Student: The target is a DUF4377 domain-containing protein from Pseudomonadota: MSYRLTLLALGAALLAGCASPTAPARQGPAPAMEQLQGEWKQTGAGDKGILLRIDQQRLFAKAGCNGMFGPAAIDGGKLRAERLASTLMMCPPEAMQRDAKLSRQLEAGMDVSLDGERLKLSDGKDALIFERQPQGEIKFIYVAAERKACTGVAPMQCLQVRADKSKPWELHYGEIEGFQPEPGVAYRLRIKEVKVDNPPADASSIRWILDLVVEQEVVKKP

The starting nanobody, numbered sequentially along its chain, is: QVQLVESGGGLVQPGGSLRLSCAASGFTDLIVAIGWYRQAPGKQRELVARFSSGRTETYADSVKGRFTISGDNAKNTVYLQMNSLKPEDTAVYYCNAAALTRPGAFDTSDYWGQGTQVTVSS

Co-folded model of the target and the binder:
Amino acid sequence: MSYRLTLLALGAALLAGCASPTAPARQGPAPAMEQLQGEWKQTGAGDKGILLRIDQQRLFAKAGCNGMFGPAAIDGGKLRAERLASTLMMCPPEAMQRDAKLSRQLEAGMDVSLDGERLKLSDGKDALIFERQPQGEIKFIYVAAERKACTGVAPMQCLQVRADKSKPWELHYGEIEGFQPEPGVAYRLRIKEVKVDNPPADASSIRWILDLVVEQEVVKKP
Amino acid sequence: QVQLVESGGGLVQPGGSLRLSCAASGFTDLIVAIGWYRQAPGKQRELVARFSSGRTETYADSVKGRFTISGDNAKNTVYLQMNSLKPEDTAVYYCNAAALTRPGAFDTSDYWGQGTQVTVSS
């Protein structure tokens, strides 16, 4: 990555040399809050990964159990939250401990750097790496226990979905990202709906990404 | 989005005890504060006991030492244990929750149950 050095005219004197180009790079300028806007998910942590959202000067984070939120800013190259409030779920102690640790880290302030779509927060002990998530709207849907024969580009088996139980089933001509339905099981899902700008003529203008399996029910009749 | 159903009210003699329950459903993972208010005839609704961020407990001065708020995570239920009840505790008791408007939001809305009557009388 390129570094944008602050001005120091110092470069002038130093480089006597035929120095190797691999000297450890100094970090570039810290990102601004505007560059961090959006949703972020911690990489390499699976289901226990931290979710982070930044909206203007506000931060939301969730490490295991409860969401935490409050004012935040970048100051002196650190992302710092002020007096995080939290939701009130009661979870196993280890999940609650992850929340408490993250709260302390964010309130103390974490060194922040941004490399494309990857965000790093560090406090000298931990390094938290995040990947930017697509923006979208949270919705609830029902998924039927059985797929139904349908025709897209070729014959296929479509999911049957509906917004509520009073509506007829509708065919969904794709998959729901992160969702692996079991045959014979009906679901209620909380999903993130992402609009696709300028989709190809024969592709969906909407992506559905699984957020939470809210309910599931085994339905008889193989 | 959040629905609250109270139970456990009734008639009790002075010095007696009652335990109120508030069952929450819907977007319960978005609740940031939950607790109990009461309203006696001709009076304004007043705070009784409340959980807030960090599970901080807040009690009205008039009930400290007599009432205890607690929760059962497995049942999404908040309780109010009321001991040493007095006639002045007679009121309709309401469950209230403040909850985020959606996952990852920063604004809250208030949700109320229908209330449960508590009458303390000899």

Tutor: Every structure and binding outcome here is computed, not measured.

Student: The binder's Ile34, in CDR1, grazes target Leu88, while Phe106, in CDR3, rests against target Asp55, Arg58, Leu59, Phe60 and Phe69. Do Ile34→Asn and Phe106→Trp undermine what the starting design does well?

Tutor: Yes, badly, in the prediction. No reliable complex emerges, and this mutant cannot tell us which swap is responsible.

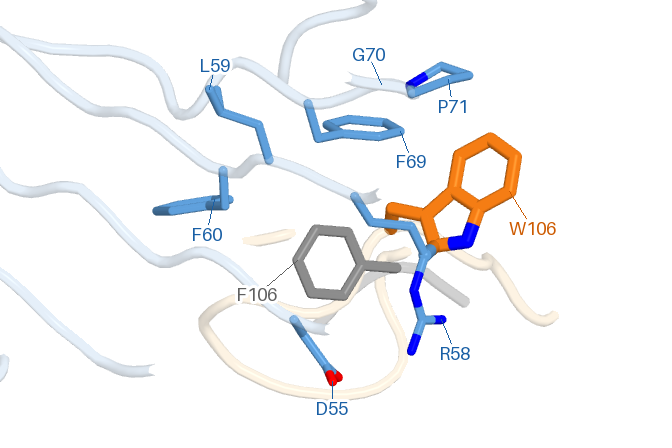
Phe106→Trp near target Asp55, Arg58, Phe60 and Phe69, with the old side chain gray, the new one orange and target residues blue. The close-ups each come from a single predicted structure, whose polar contacts are dashed; the discussion ignores those that don't recur across predictions.

Student: Gly104, in CDR3, lightly touches target Arg53 and Phe60. Does Gly104→Ser bind more tightly?

Tutor: No, predicted binding is weaker. Serine only brushes target Arg58, and although some packing appears elsewhere, binder Asn73 loses its hydrogen bond to target Met90. The contacts offer no clear explanation.

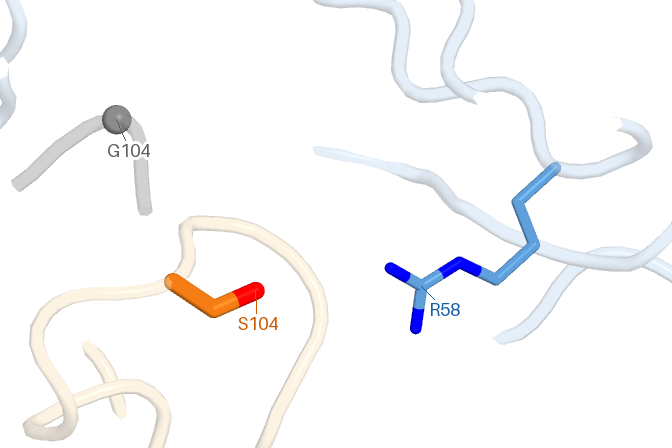
Gly104→Ser near target Arg58, with the old binder overlaid on the new pose.

Student: With Ile34→Leu and Gly104→Asp at those same lightly touching positions, is the complex more or less stable?

Tutor: Much less stable, as modelled, with no trustworthy pose. Aspartate might seem suited to the target's nearby arginines, but the paired swaps hide its individual effect.

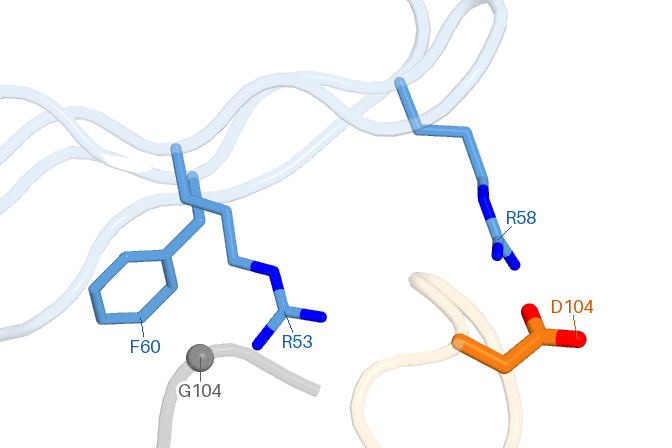
Gly104→Asp near target Arg53, Arg58 and Phe60, overlaid on the earlier pose.

Student: Leu100, in CDR3, lies against target Phe69. I need a binder at least as good as the running best. Does Leu100→Trp clear that bar?

Tutor: No, it is predicted to fall far short, without settling into a convincing pose. Tryptophan is probably too bulky here.

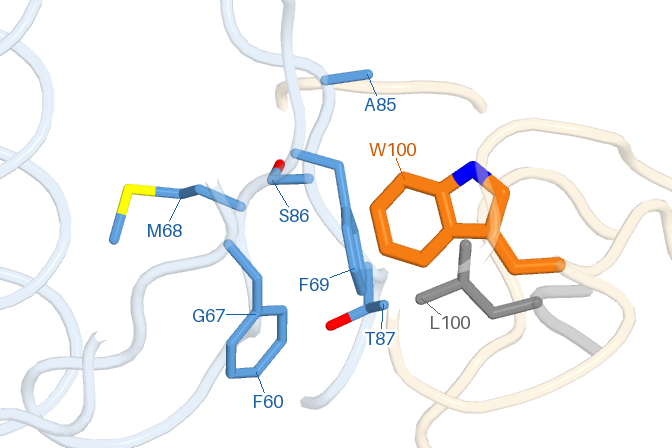
Leu100→Trp near target Phe60, Phe69 and Thr87.

Student: Asp29, in CDR1, touches target Met89 and forms a salt bridge with Arg190. True or false: Asp29→Arg, together with Phe106→Ile in the patch around target Phe60, weakens binding.

Tutor: True, predicted binding is far weaker, and the pose is unresolved. Reversing the charge could repel Arg190, and isoleucine lacks the flat ring. Either might matter.

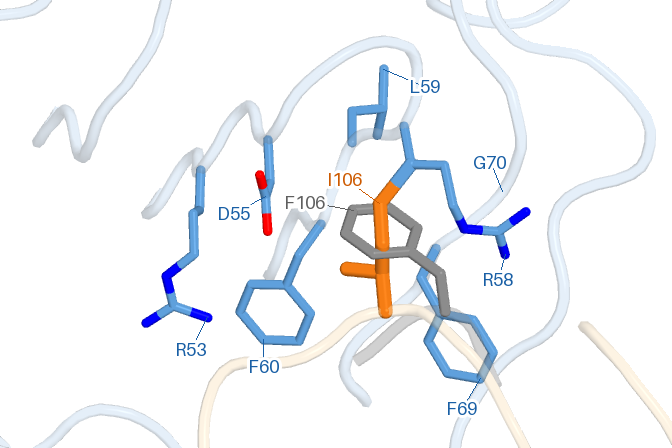
Phe106→Ile near target Arg58, Leu59, Phe60 and Phe69.

Student: Ile34 and CDR2's Phe51 both skim target Leu88. Do Ile34→Pro and Phe51→Tyr undermine the running best?

Tutor: Yes, severely: the prediction finds no dependable complex. Proline may disturb the nanobody's own strand, though neither swap is isolated.

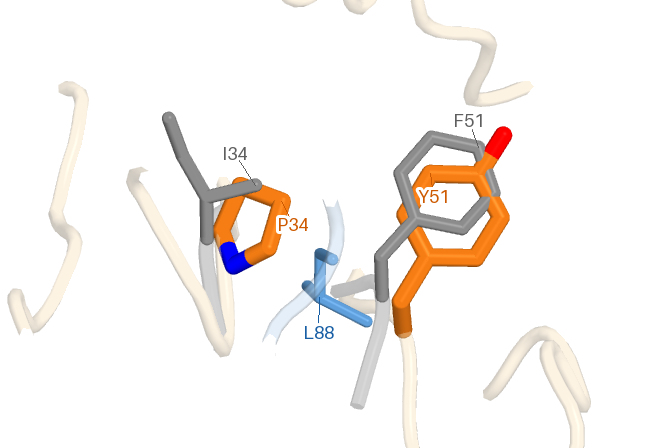
Ile34→Pro and Phe51→Tyr near target Leu88, overlaid on the earlier pose.

Student: Ser53, in CDR2, sits against target Ala85 and hydrogen-bonds to the backbone of Ser86. Does Ser53→Ala bind more tightly?

Tutor: No, predicted binding is essentially unchanged. Alanine gives up both contacts and only grazes target Leu88, so the hydrogen bond seems dispensable. We keep the starting design.

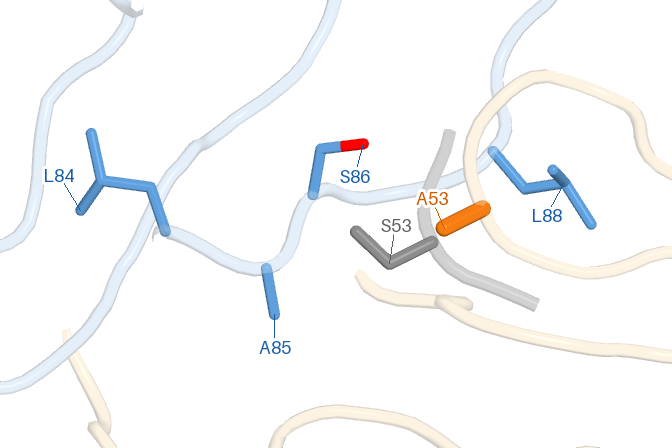
Ser53→Ala near target Ala85, Ser86 and Leu88.

Student: Take Phe106→Trp alone, against the target's Arg58, Phe60 and their neighbors. Is the complex more or less stable?

Tutor: Far less stable in the model, with no credible pose. This swap could therefore account for the first mutant's result by itself. The site apparently cannot accommodate the larger ring system.

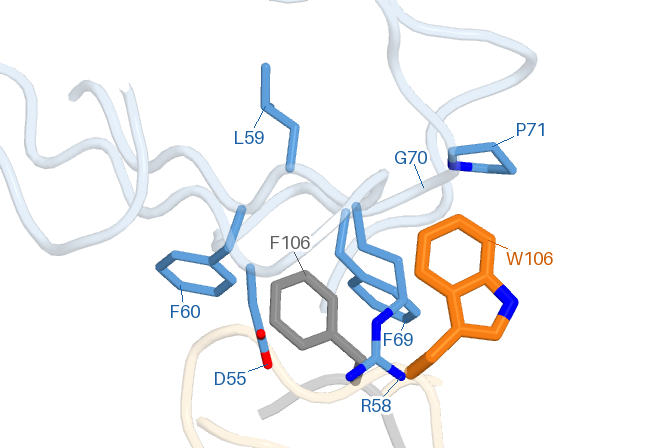
Phe106→Trp near target Asp55, Arg58, Phe60 and Phe69, overlaid on the earlier pose.

Student: Thr28, in CDR1, just reaches target Met89, and Gly104 skims Arg53 and Phe60. Does Thr28→Ile with Gly104→Ser meet the bar set by the running best?

Tutor: Yes, it is predicted to surpass it, and becomes the running best. Ile28 packs against Met89. Ser104 now rests on Arg53 and Phe60, its backbone hydrogen-bonding to Arg53, though binder Asn73 again loses its bond. Since serine alone does worse, Ile28 seems to make the difference, perhaps through nonpolar contact that helps seat the loops.

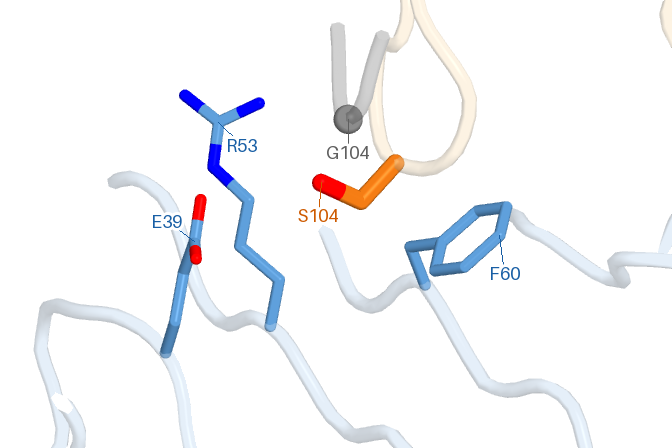
Gly104→Ser near target Glu39, Arg53 and Phe60.

Student: Leu30, in CDR1, makes only glancing contact with target Thr87. True or false: Leu30→Ile weakens binding.

Tutor: False, predicted binding barely shifts. Isoleucine is just as peripheral, which may explain the tolerance. Leu30 stays.

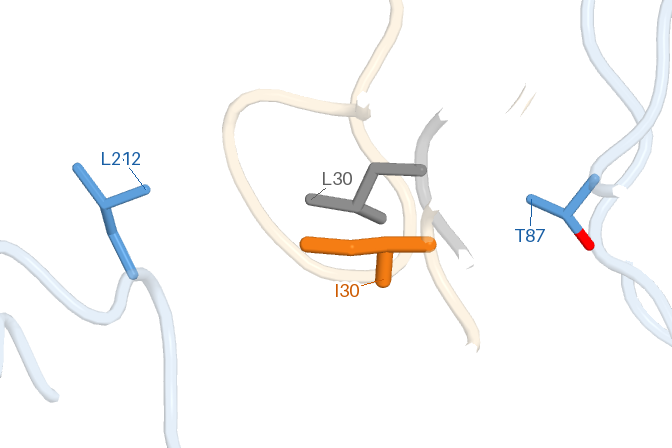
Leu30→Ile near target Thr87 and Leu212.

Student: Phe106 now touches target Arg53 as well as its original partners. Does Phe106→Tyr undermine the running best?

Tutor: Yes, the predicted loss is large. Tyrosine keeps only target Arg58 and Phe69, and binder Ser104 loses its hydrogen bond. The added hydroxyl probably keeps the ring from seating in a snug site.

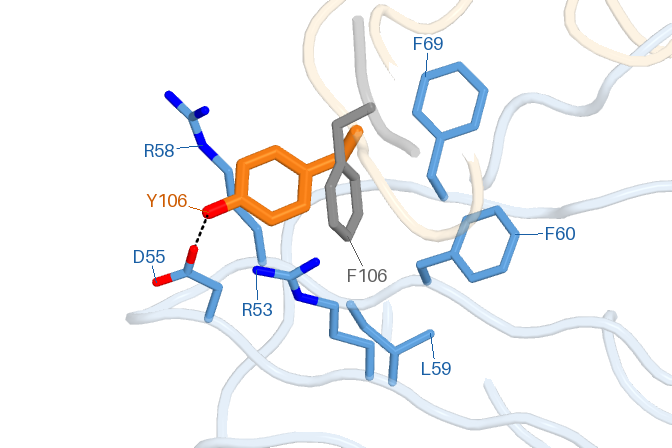
Phe106→Tyr near target Arg53, Arg58, Phe60 and Phe69.

Student: Ile31, in CDR1, forms a backbone-to-backbone hydrogen bond with target Leu88. Does Ile31→Phe bind more tightly?

Tutor: No, binding is expected to weaken. The bond survives, and binder Phe27 even gains contact with target Arg188, so the contacts don't explain the drop.

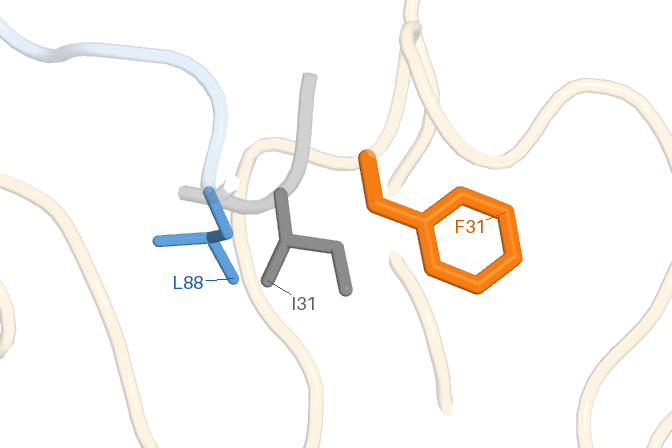
Ile31→Phe near target Leu88.

Student: Ser104 lies against target Arg53 and Phe60, with that backbone bond to Arg53. With Ser104→Ile, is the complex more or less stable?

Tutor: More stable, by prediction, so this becomes the running best. Isoleucine keeps both partners and reaches target Leu51. It likely covers the nonpolar surface of these strands better than glycine or serine.

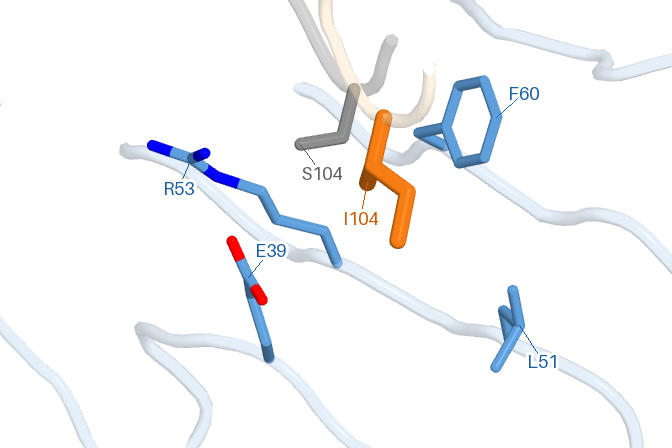
Ser104→Ile near target Leu51, Arg53 and Phe60.

Student: Arg102, in CDR3, touches target Arg190 and sits close to the like-charged Arg53. Is Arg102→Tyr at least as good as the running best?

Tutor: No, it falls short in the prediction. Tyrosine lies against target Ile138, the binder shifts, and its Asp107 loses a salt bridge to target Arg58. Any relief from repulsion seems outweighed by the rearrangement.

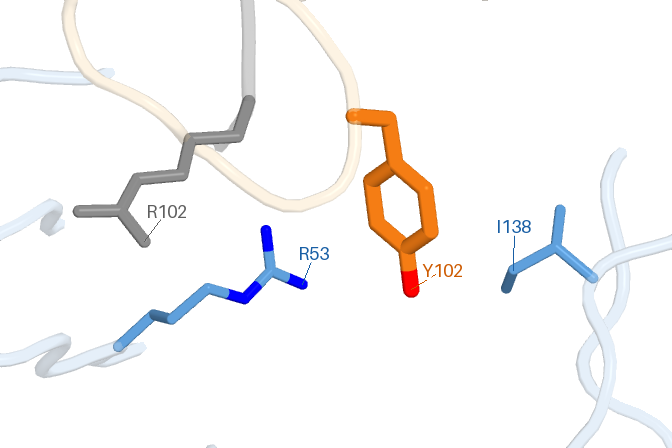
Arg102→Tyr near target Arg53 and Ile138, with the old binder overlaid on the new pose.

Student: Leu100 contacts target Phe69 and Thr87, and Phe106 spans the patch from Arg53 to Phe60. True or false: Leu100→Phe with Phe106→Ser weakens binding.

Tutor: True, it is predicted to become much weaker. Phe100 retains only Phe69, Ser106 only Arg58, and the binder moves, again breaking Asp107's salt bridge. Losing the ring at 106 is a plausible cause, but the swaps aren't separated.

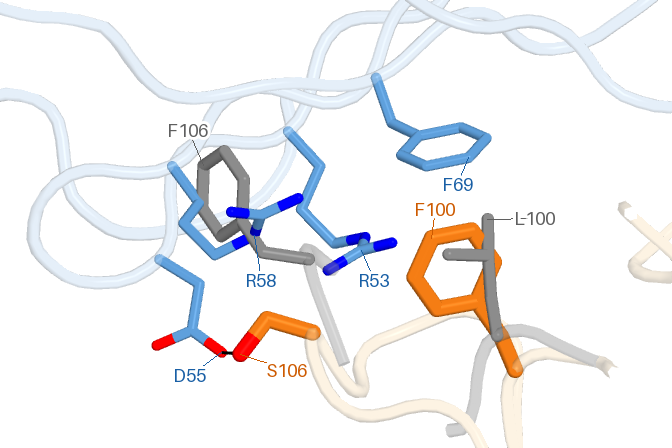
Leu100→Phe and Phe106→Ser near target Arg58 and Phe69, with the old binder overlaid on the new pose.

Student: Gly54, in CDR2, brushes target Ser86. Does Gly54→Arg undermine the running best?

Tutor: No, it is predicted to build on it, and we keep it. Arginine forms a salt bridge with target Glu107, hydrogen-bonds to the backbone of Leu84 and lies along Arg83 despite their like charges. The pose shifts, bringing binder Phe27 onto target Gly178, Phe179 and Gln180, while binder Ser53 loses its hydrogen bond. The long, charged side chain probably helps by reaching partners glycine cannot.

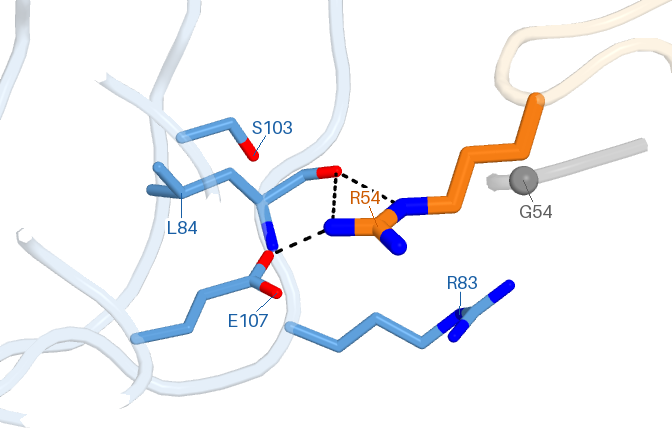
Gly54→Arg near target Arg83, Leu84 and Glu107.

Student: Which design is best overall?

Tutor: The one carrying Thr28→Ile, Gly54→Arg and Gly104→Ile, predicted to bind far better than the start: QVQLVESGGGLVQPGGSLRLSCAASGFIDLIVAIGWYRQAPGKQRELVARFSSRRTETYADSVKGRFTISGDNAKNTVYLQMNSLKPEDTAVYYCNAAALTRPIAFDTSDYWGQGTQVTVSS

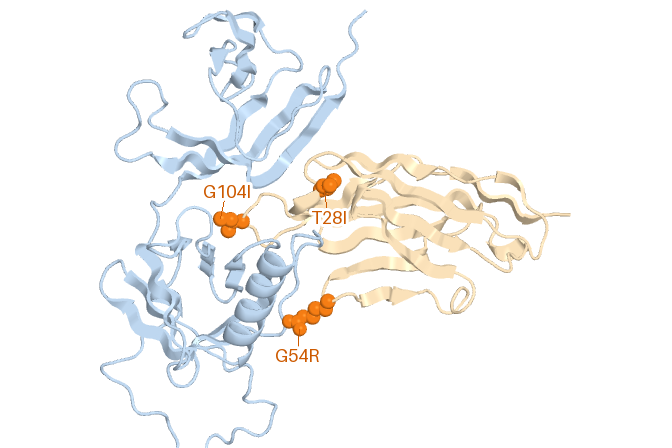
The final complex, with the target pale blue, the binder pale orange and side chains differing from the start as orange spheres.

Student: So what does this target want from a binder?

Tutor: The predictions favor a closely fitted CDR3 on the target's strands: phenylalanine at 106 against Arg58, Leu59 and Phe60, isoleucine at 104 over Leu51, Arg53 and Phe60, and leucine at 100 against Phe69. Along the target's loop around Leu88, they favor keeping isoleucine at 31, with its backbone bond. Isoleucine at 28 appears helpful alongside Ser104, though its Met89 contact is not prominent in the final model.

Charged residues complete the modelled interface. Binder Arg54 pairs with target Glu107, Asp107 with target Arg58, and Arg102, in the final pose, with target Glu39 and Asp211.

The predictions argue against tryptophan or tyrosine at 106, tryptophan at 100, phenylalanine at 31 and tyrosine at 102. Swaps at 34 fare badly too, but only ever appear in pairs. Positions 30 and 53 seem to tolerate modest changes.